# Mutating a minibinder against a prohead serine protease domain

The target is a bacterial prohead serine protease domain-containing protein.

Target sequence: MAGKNGDALGTVWGWASTEALDSQGDIISTGAVKEALGAYSRWRNVREMHEPRAIGVASHLSLMPKGLLVGADIYDKKCWDKIKRGIYKGFSVGGVVTSKRPRNFEGKTVDVITGMTIAEISVVDQPANPEAGFILVCERKE

Starting binder: MVEMYFPEGGAKLMEEVLKDILSKEDYKKFKKRKKEMKKKGESEEAFHKYLFKLFEKFLEEEEQ

Predicted complex (target, then binder):
């Protein structure tokens, strides 16, 4: 399940993206994620706080009806300690938005991202998506 | 050896994941089992272990 052969400290699981309204006022459509996922799957780079530095690998990626479920293997000890201490609380997708359209959502107009790239998935202290909190932590022990 | 735990809010989110990953039949069995465990007064730890088991089964099937 978690902690494959190698030096990973453990695996953290959660939603990288769902169609929930995020703190930026955007909804990332599952269609946009589906189209971006192929390219991302070749790299599977995981960063922390969107800093341009990889600290893990998305060893598991599952696009499900609700969204993109990720299992991220973490190799960086300082990052892992922050996950265990609850300082890092979930995932956030980083990338470039290539198309949006407006949509009525609960009586308000919001932007639906219909096209994007995924440059990286990060572990972060405050996920933009309220559903992107960590679900499960799997720590590798001897 | 892998030690698993739910961070704050994680177990509730896992139940939502199970709705997406389990068949309709298996999700009904999960809800029934959850009610039975609560009625019997089984511990939160016992319920979490049951959640781990269900998620592990999903991961094994994904590797097939």
């Amino acid at each position: 399940m978690a902690g494959k052969n190698g030096d990973a400290l453990g695996t953290v699981w959660g939603w990288a993206s769902t169609e929930a309204l995020d703190s930026q006022g955007d909804i990332i459509s599952t269609g946009a994620v589906k189209e971006a996922l192929g390219a991302y799957s070749r790299w599977r780079n995981v960063r922390e706080m969107h800093e341009p530095r990889a600290i893990g690998v998305a060893s598991h990626l599952s696009l499900m009806p609700k969204g993109l479920l990720v299992g991220a293997d973490i190799y960086d000890k300082k990052c892992w300690d922050k996950i265990k201490r609850g300082i890092y609380k979930g995932f956030s997708v980083g990338g470039v938005v290539t198309s949006k359209r407006p949509r009525n959502f609960e009586g308000k107009t919001v932007d639906v991202i219909t096209g994007m790239t995924i440059a990286e998935i990060s572990v972060v202290d405050q996920p933009a998506n309220p559903e992107a909190g960590f679900i499960l932590v799997c720590e590798r022990k001897e | 050896m892998v030690e698993m735990y739910f961070p704050e809010g994680g177990a509730k989110l896992m139940e939502e994941v199970l709705k997406d990953i389990l068949s309709k039949e298996d999700y009904k069995k999960f809800k029934k089992r959850k009610k039975e465990m609560k009625k019997k007064g089984e511990s939160e730890e016992a319920f979490h272990k049951y959640l781990f088991k269900l998620f592990e089964k999903f991961l094994e099937e994904e590797e097939q």

All structures and mutation effects here are computed predictions, not measurements.

## Methionine 4 to isoleucine, phenylalanine 6 to leucine

In the binder's strand, Met4 rests against target Met1 and Cys138, while Phe6, in the following loop, touches target Leu136. The mutant ranks far below the starting design. Leu6 keeps its contact, but Ile4 only grazes the target, suggesting that its shorter, branched side chain lacks reach.

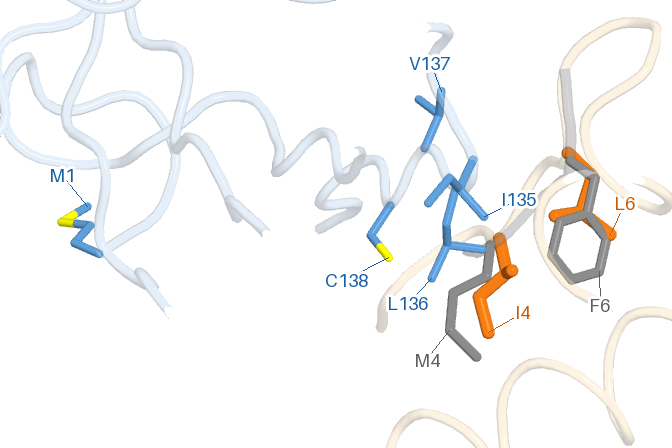
Methionine 4 to isoleucine and phenylalanine 6 to leucine, with old side chains gray, new ones orange, and target residues including Met1, Leu136 and Cys138 blue. In every panel, a dashed line is a polar contact in that particular model; a bond that most other predictions lack is treated as absent in the text.

## Glutamate 16 to alanine, phenylalanine 55 to tyrosine, glutamate 56 to alanine

Binder Glu16 forms a salt bridge with target Lys66. In the binder's third helix, Phe55 touches target Met1, Trp13, Leu69 and Leu136, and Glu56 also meets that methionine. Predicted binding weakens sharply. The salt bridge disappears, Ala56 has no stable partner, and Tyr55 retains only Trp13 and Leu136. Any of these losses could contribute.

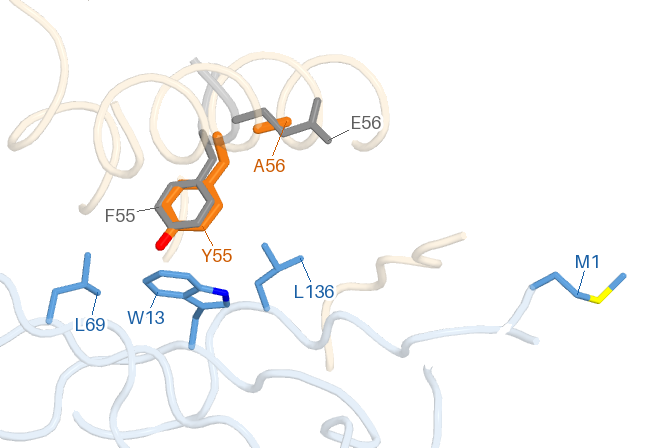
Phenylalanine 55 to tyrosine and glutamate 56 to alanine, near target Met1, Trp13, Leu69 and Leu136.

## Phenylalanine 6 to tyrosine, glycine 10 to isoleucine

Binder Phe6 lies against target Leu136, and Gly10, in the binder's first helix, skims target Phe134 and Ile135. This mutant ranks much lower and cannot be placed reliably on the target. Isoleucine may crowd a space that suits glycine, but there are no dependable contacts to check.

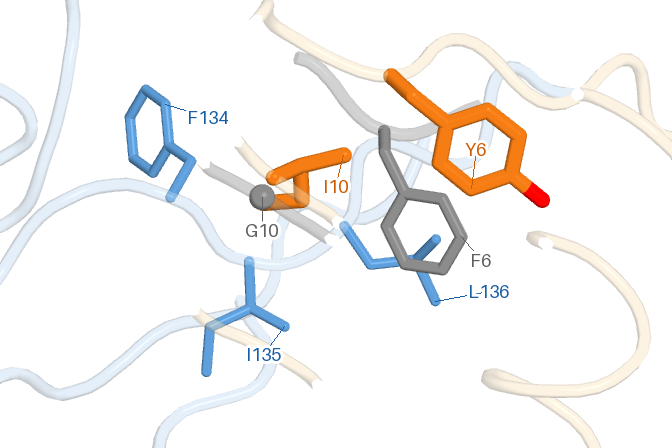
Glycine 10 to isoleucine and phenylalanine 6 to tyrosine, beside target Phe134, Ile135 and Leu136.

## Tyrosine 5 to phenylalanine, leucine 13 to phenylalanine, glutamate 16 to aspartate

Binder Tyr5 pairs backbone to backbone with target Val137. The binder's Leu13 touches target Gly133 and Ile135, and its Glu16 bridges to target Lys66. The mutations are predicted to weaken binding greatly. All those interactions survive, and Phe5 adds target Lys84, so the contacts do not readily explain the drop.

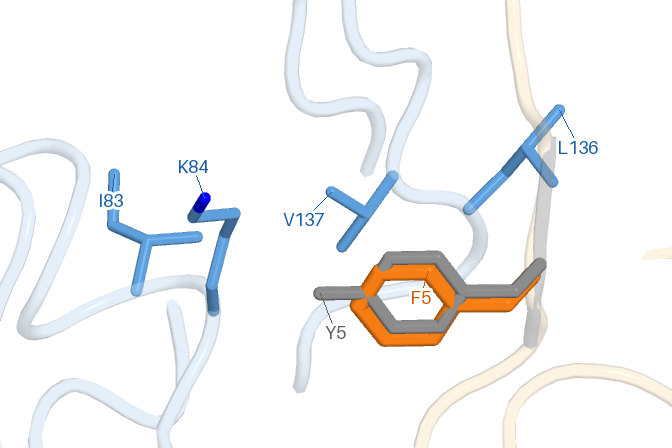
Tyrosine 5 to phenylalanine, near target Lys84 and Val137.

## Proline 7 to serine, alanine 11 to phenylalanine, phenylalanine 52 to isoleucine

Binder Pro7 lies along target residues Phe134 through Val137, binder Ala11 grazes Ile135 in that stretch, and binder Phe52 meets Leu136. The mutant ranks far lower. Ser7 gains hydrogen bonds to the target backbone but covers less nonpolar surface, perhaps a poor trade. Phe11 finds no lasting partner, while Ile52 still reaches Leu136.

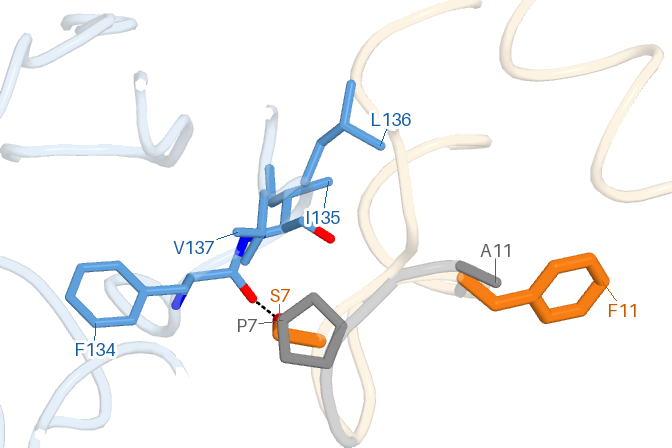
Proline 7 to serine and alanine 11 to phenylalanine, along target Phe134 through Val137.

## Proline 7 to threonine, phenylalanine 55 to isoleucine

Binder Pro7 and Phe55 both cover target Leu136 and nearby nonpolar residues. Predicted binding weakens. Thr7 hydrogen-bonds to the backbone much as serine does, while Ile55 nearly loses the target altogether. Reduced hydrophobic packing at either position is a plausible cause.

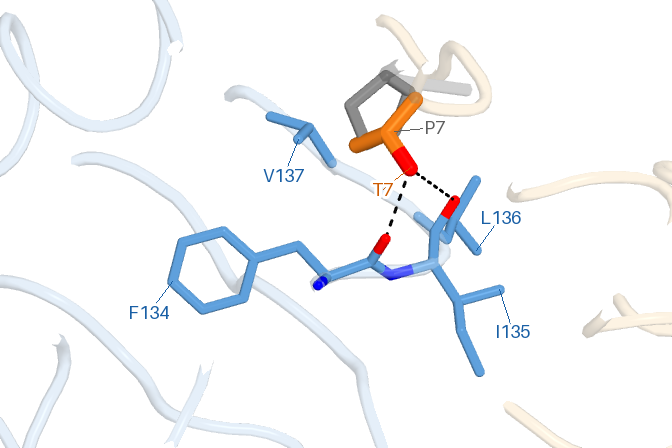
Proline 7 to threonine, along target Phe134 through Val137.

## Glutamate 16 to leucine, phenylalanine 52 to histidine, phenylalanine 55 to histidine

Binder Glu16 pairs with target Lys66, and both binder phenylalanines press against target Leu136. The mutant ranks much lower, with no trustworthy binding arrangement. Removing the charge pair and putting polar rings against a greasy surface may both be costly.

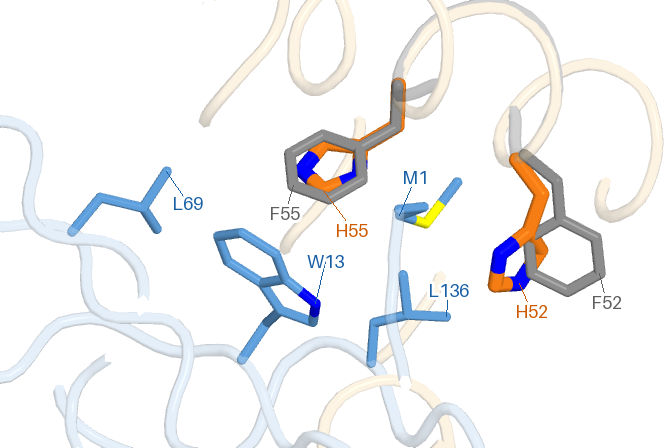
Phenylalanines 52 and 55 to histidine, overlaid on the starting design's pose near target Met1, Trp13, Leu69 and Leu136.

## Phenylalanine 52 to tyrosine, phenylalanine 55 to leucine

These binder rings share target Leu136, and Phe55 extends to target Met1, Trp13 and Leu69. Binding is predicted to weaken substantially. Tyr52 only brushes target Cys138, and Leu55 keeps just Leu136. Hydrophobicity alone seems insufficient at position 55, although the tyrosine may share the blame.

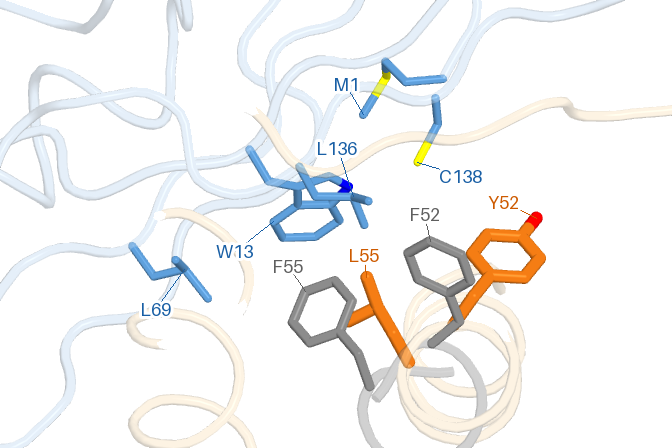
Phenylalanine 55 to leucine and phenylalanine 52 to tyrosine, near target Trp13, Leu136 and Cys138.

## Valine 2 to methionine, proline 7 to tyrosine, valine 17 to tryptophan

The binder's Val2 touches target Ala2 and Cys138, its Pro7 covers target Phe134 through Val137, and its Val17 meets target Trp15 and Leu69. This combination ranks lower. Met2 reaches target Arg140, Tyr7 hydrogen-bonds to the backbone of target Ile83 and Tyr88, and Trp17 keeps valine's partners. Binder Met14 loses target Leu136, but the contacts give no clear explanation.

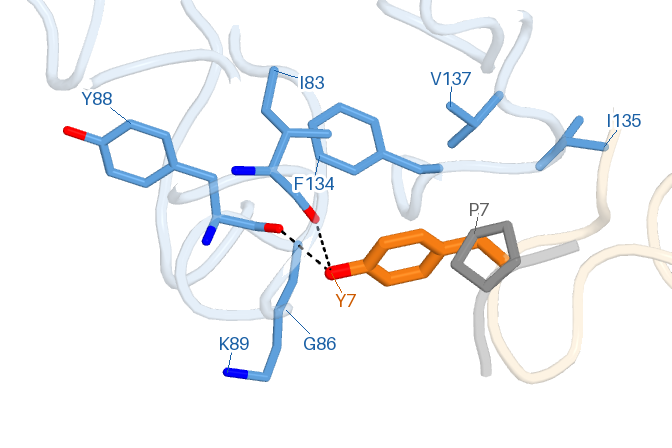
Proline 7 to tyrosine, near target Ile83, Tyr88, Phe134 and Ile135.

## Valine 2 to tyrosine, tyrosine 5 to leucine, alanine 11 to tyrosine

The binder's Val2 sits by target Ala2 and Cys138, its Tyr5 on target Val137, and its Ala11 near target Ile135. Predicted binding falls steeply. Tyr2 gains a hydrogen bond to target Gly3, but Tyr11 makes no stable contact and Leu5 retains only backbone pairing. Binder Pro7 also loses target Ile135 and Leu136, so poorer packing around the loop may outweigh the gains.

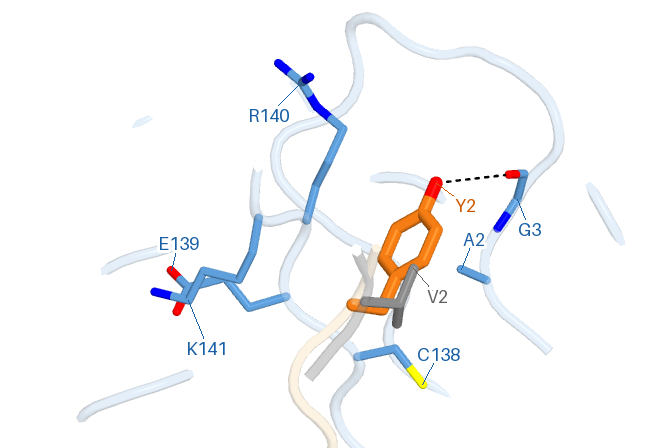
Valine 2 to tyrosine, near target Gly3, Cys138 and Arg140.

## Leucine 13 to methionine, aspartate 20 to phenylalanine

In the binder's first helix, Leu13 touches target Gly133 and Ile135, and Asp20 hydrogen-bonds to the backbone of target Lys66. The pair is predicted to strengthen binding and is carried forward as the best design so far. Met13 keeps leucine's partners, while Phe20 spreads over target Trp15, Met64, Pro65 and Lys66. Burying this largely nonpolar patch is a likely benefit, though neither mutation is tested alone.

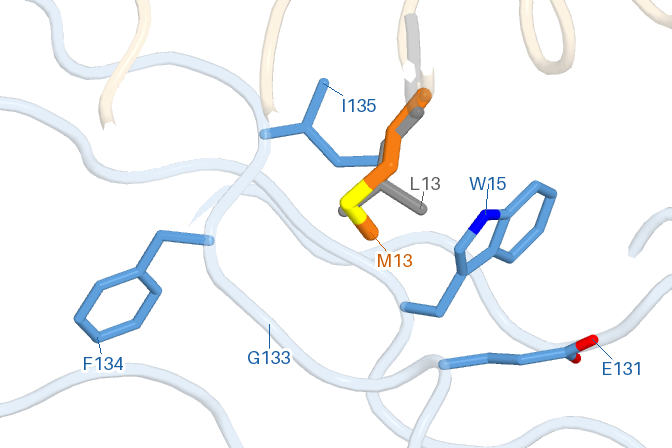
Leucine 13 to methionine, near target Gly133 and Ile135.

## Methionine 1 to glutamine, phenylalanine 20 to methionine, isoleucine 21 to threonine

The binder's Met1 pairs with the backbone of target Lys141, its Phe20 covers the patch around target Trp15, and its Ile21 touches target Met64. The mutant ranks about level with the best design so far and is not kept. Each replacement preserves those contacts, suggesting that another sizeable nonpolar residue can serve at position 20.

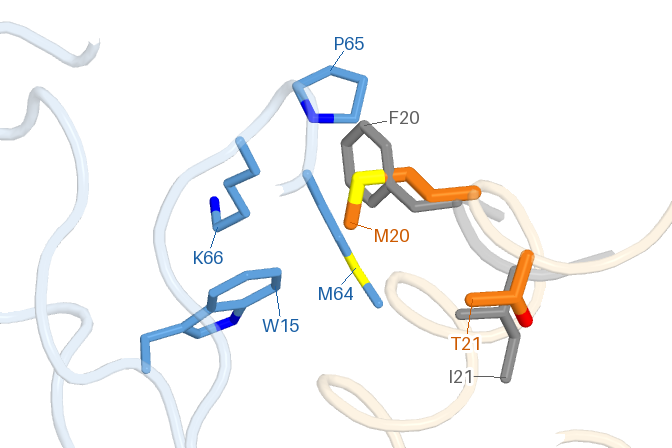
Phenylalanine 20 to methionine and isoleucine 21 to threonine, near target Trp15, Met64, Pro65 and Lys66.

## Valine 2 to tyrosine, phenylalanine 6 to tyrosine

Binder Val2 now touches only target Cys138, and binder Phe6 meets target Leu136. Predicted binding is essentially unchanged, and neither mutation is retained. Tyr2 shifts to target Arg140, while Tyr6 holds Leu136. This tolerance points toward Ile10 as the trouble in the earlier Tyr6 mutant, although the backgrounds differ.

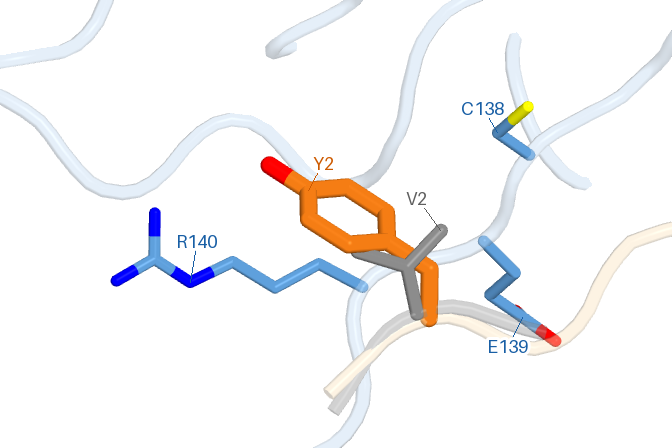
Valine 2 to tyrosine, beside target Cys138, Glu139 and Arg140.

## Methionine 1 to serine, lysine 24 to proline

Binder Met1 meets target Lys141 through both packing and backbone pairing, whereas Lys24, in the binder's second helix, has no stable target partner. The ranking hardly moves, so the best design so far stands. Ser1 keeps only the backbone hydrogen bond, which suggests that this side chain matters little.

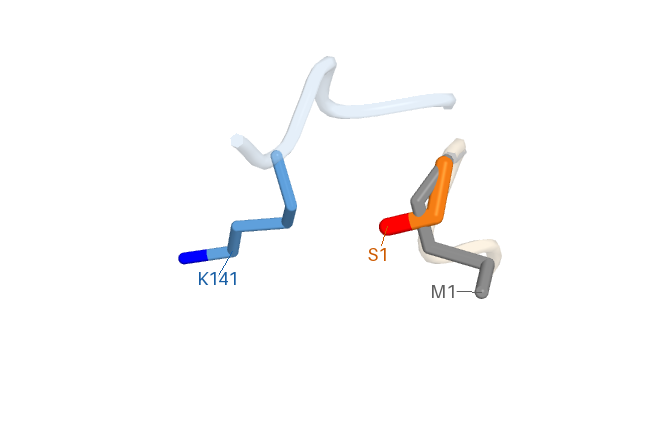
Methionine 1 to serine, beside target Lys141.

## Valine 2 to isoleucine, lysine 57 to glycine

Binder Val2 rests on target Cys138, while binder Lys57 makes no lasting target contact. This mutant ranks about the same and is set aside. Ile2 additionally reaches target Arg140, apparently to little effect unless the helix-loosening glycine offsets it.

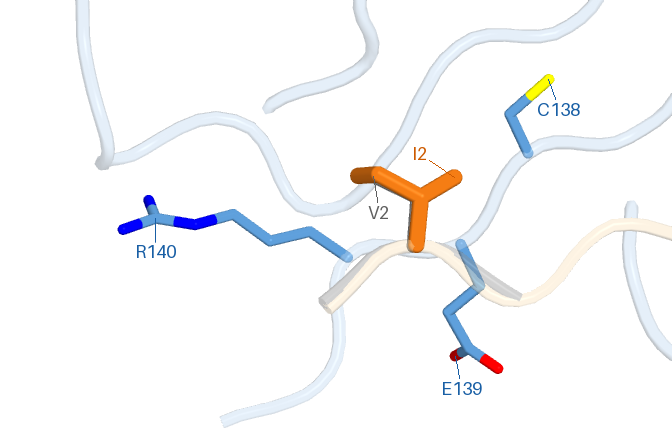
Valine 2 to isoleucine, beside target Cys138, Glu139 and Arg140.

## Valine 2 to isoleucine, methionine 4 to phenylalanine, phenylalanine 58 to tryptophan

Binder Val2 and Met4 share target Cys138, with Met4 also touching target Leu136. Binder Phe58 only skims target Ser62 and Met64. The mutant ranks higher, and all three mutations join the best design so far. Ile2 adds target Gly3 and Arg140, Phe4 keeps methionine's partners, and Trp58 settles against target Met64 and Leu69. Since Ile2 brings no gain in the previous mutant, fuller packing by one or both aromatic residues is the likelier cause.

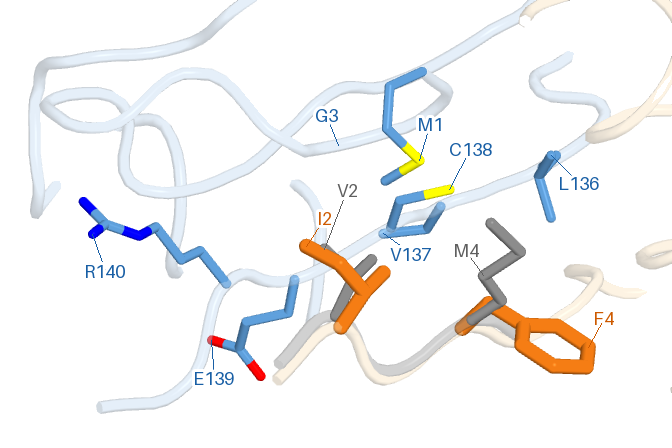
Valine 2 to isoleucine and methionine 4 to phenylalanine, near target Gly3, Leu136, Cys138 and Arg140.

## Glutamate 3 to leucine, phenylalanine 4 to tryptophan, methionine 14 to phenylalanine

Binder Glu3 pairs with the backbone of target Glu139, placing like charges close together. The binder's Phe4 touches target Leu136 and Cys138, and its Met14 touches target Ile135 and Leu136. Predicted binding weakens, and the mutations are dropped. Leu3 and Trp4 keep their partners, but Phe14 loses Leu136 and binder Glu63 loses a hydrogen bond to target Met1. The bulkier rings may fit poorly enough to outweigh any relief of charge repulsion.

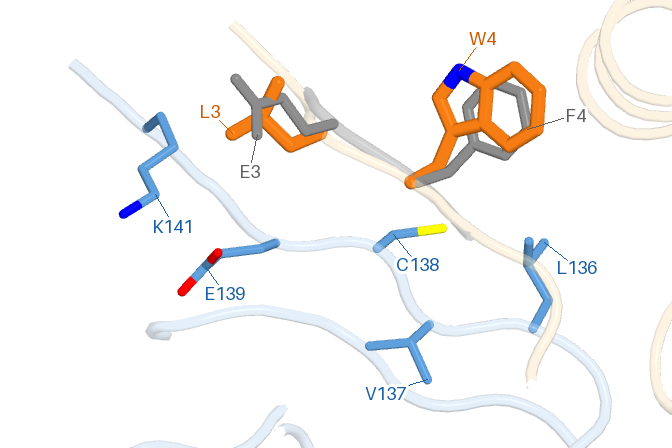
Glutamate 3 to leucine and phenylalanine 4 to tryptophan, near target Leu136, Cys138, Glu139 and Lys141.

## The final design and what the target wants

The best design overall ranks far above the start. It carries valine 2 to isoleucine, methionine 4 to phenylalanine, leucine 13 to methionine, aspartate 20 to phenylalanine and phenylalanine 58 to tryptophan.

Final binder: MIEFYFPEGGAKMMEEVLKFILSKEDYKKFKKRKKEMKKKGESEEAFHKYLFKLFEKWLEEEEQ

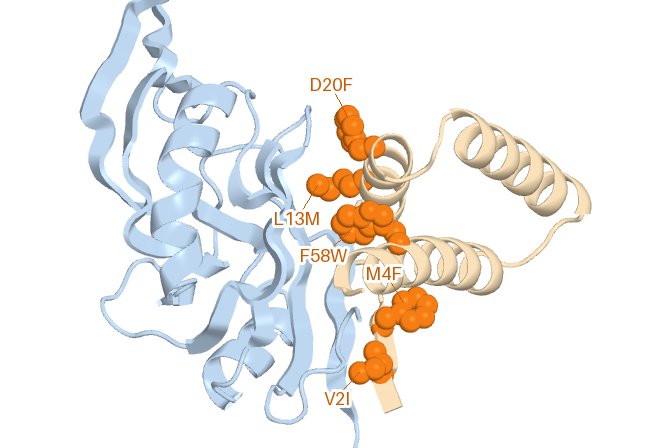
The final complex, with the target pale blue, the binder pale orange and the mutated side chains as orange spheres.

The predictions favor a binder strand whose residues 1, 3 and 5 pair with the backbone of target Lys141, Glu139 and Val137. Beside it, they favor nonpolar packing around target Leu136, supplied by binder Phe4, Pro7, Met14, Phe52 and Phe55. The surface around target Met64 appears to suit phenylalanine or methionine at binder position 20 and tryptophan at 58, with binder Glu16 balancing target Lys66.

Because mutations come in groups, individual preferences remain inferences. Binder positions 1 and 2 look permissive, whereas every mutant replacing binder Tyr5, Pro7, Glu16, Phe52 or Phe55 ranks lower. The predictions also discourage bulky residues at binder positions 10 and 11, and giving up hydrophobic coverage for extra hydrogen bonds.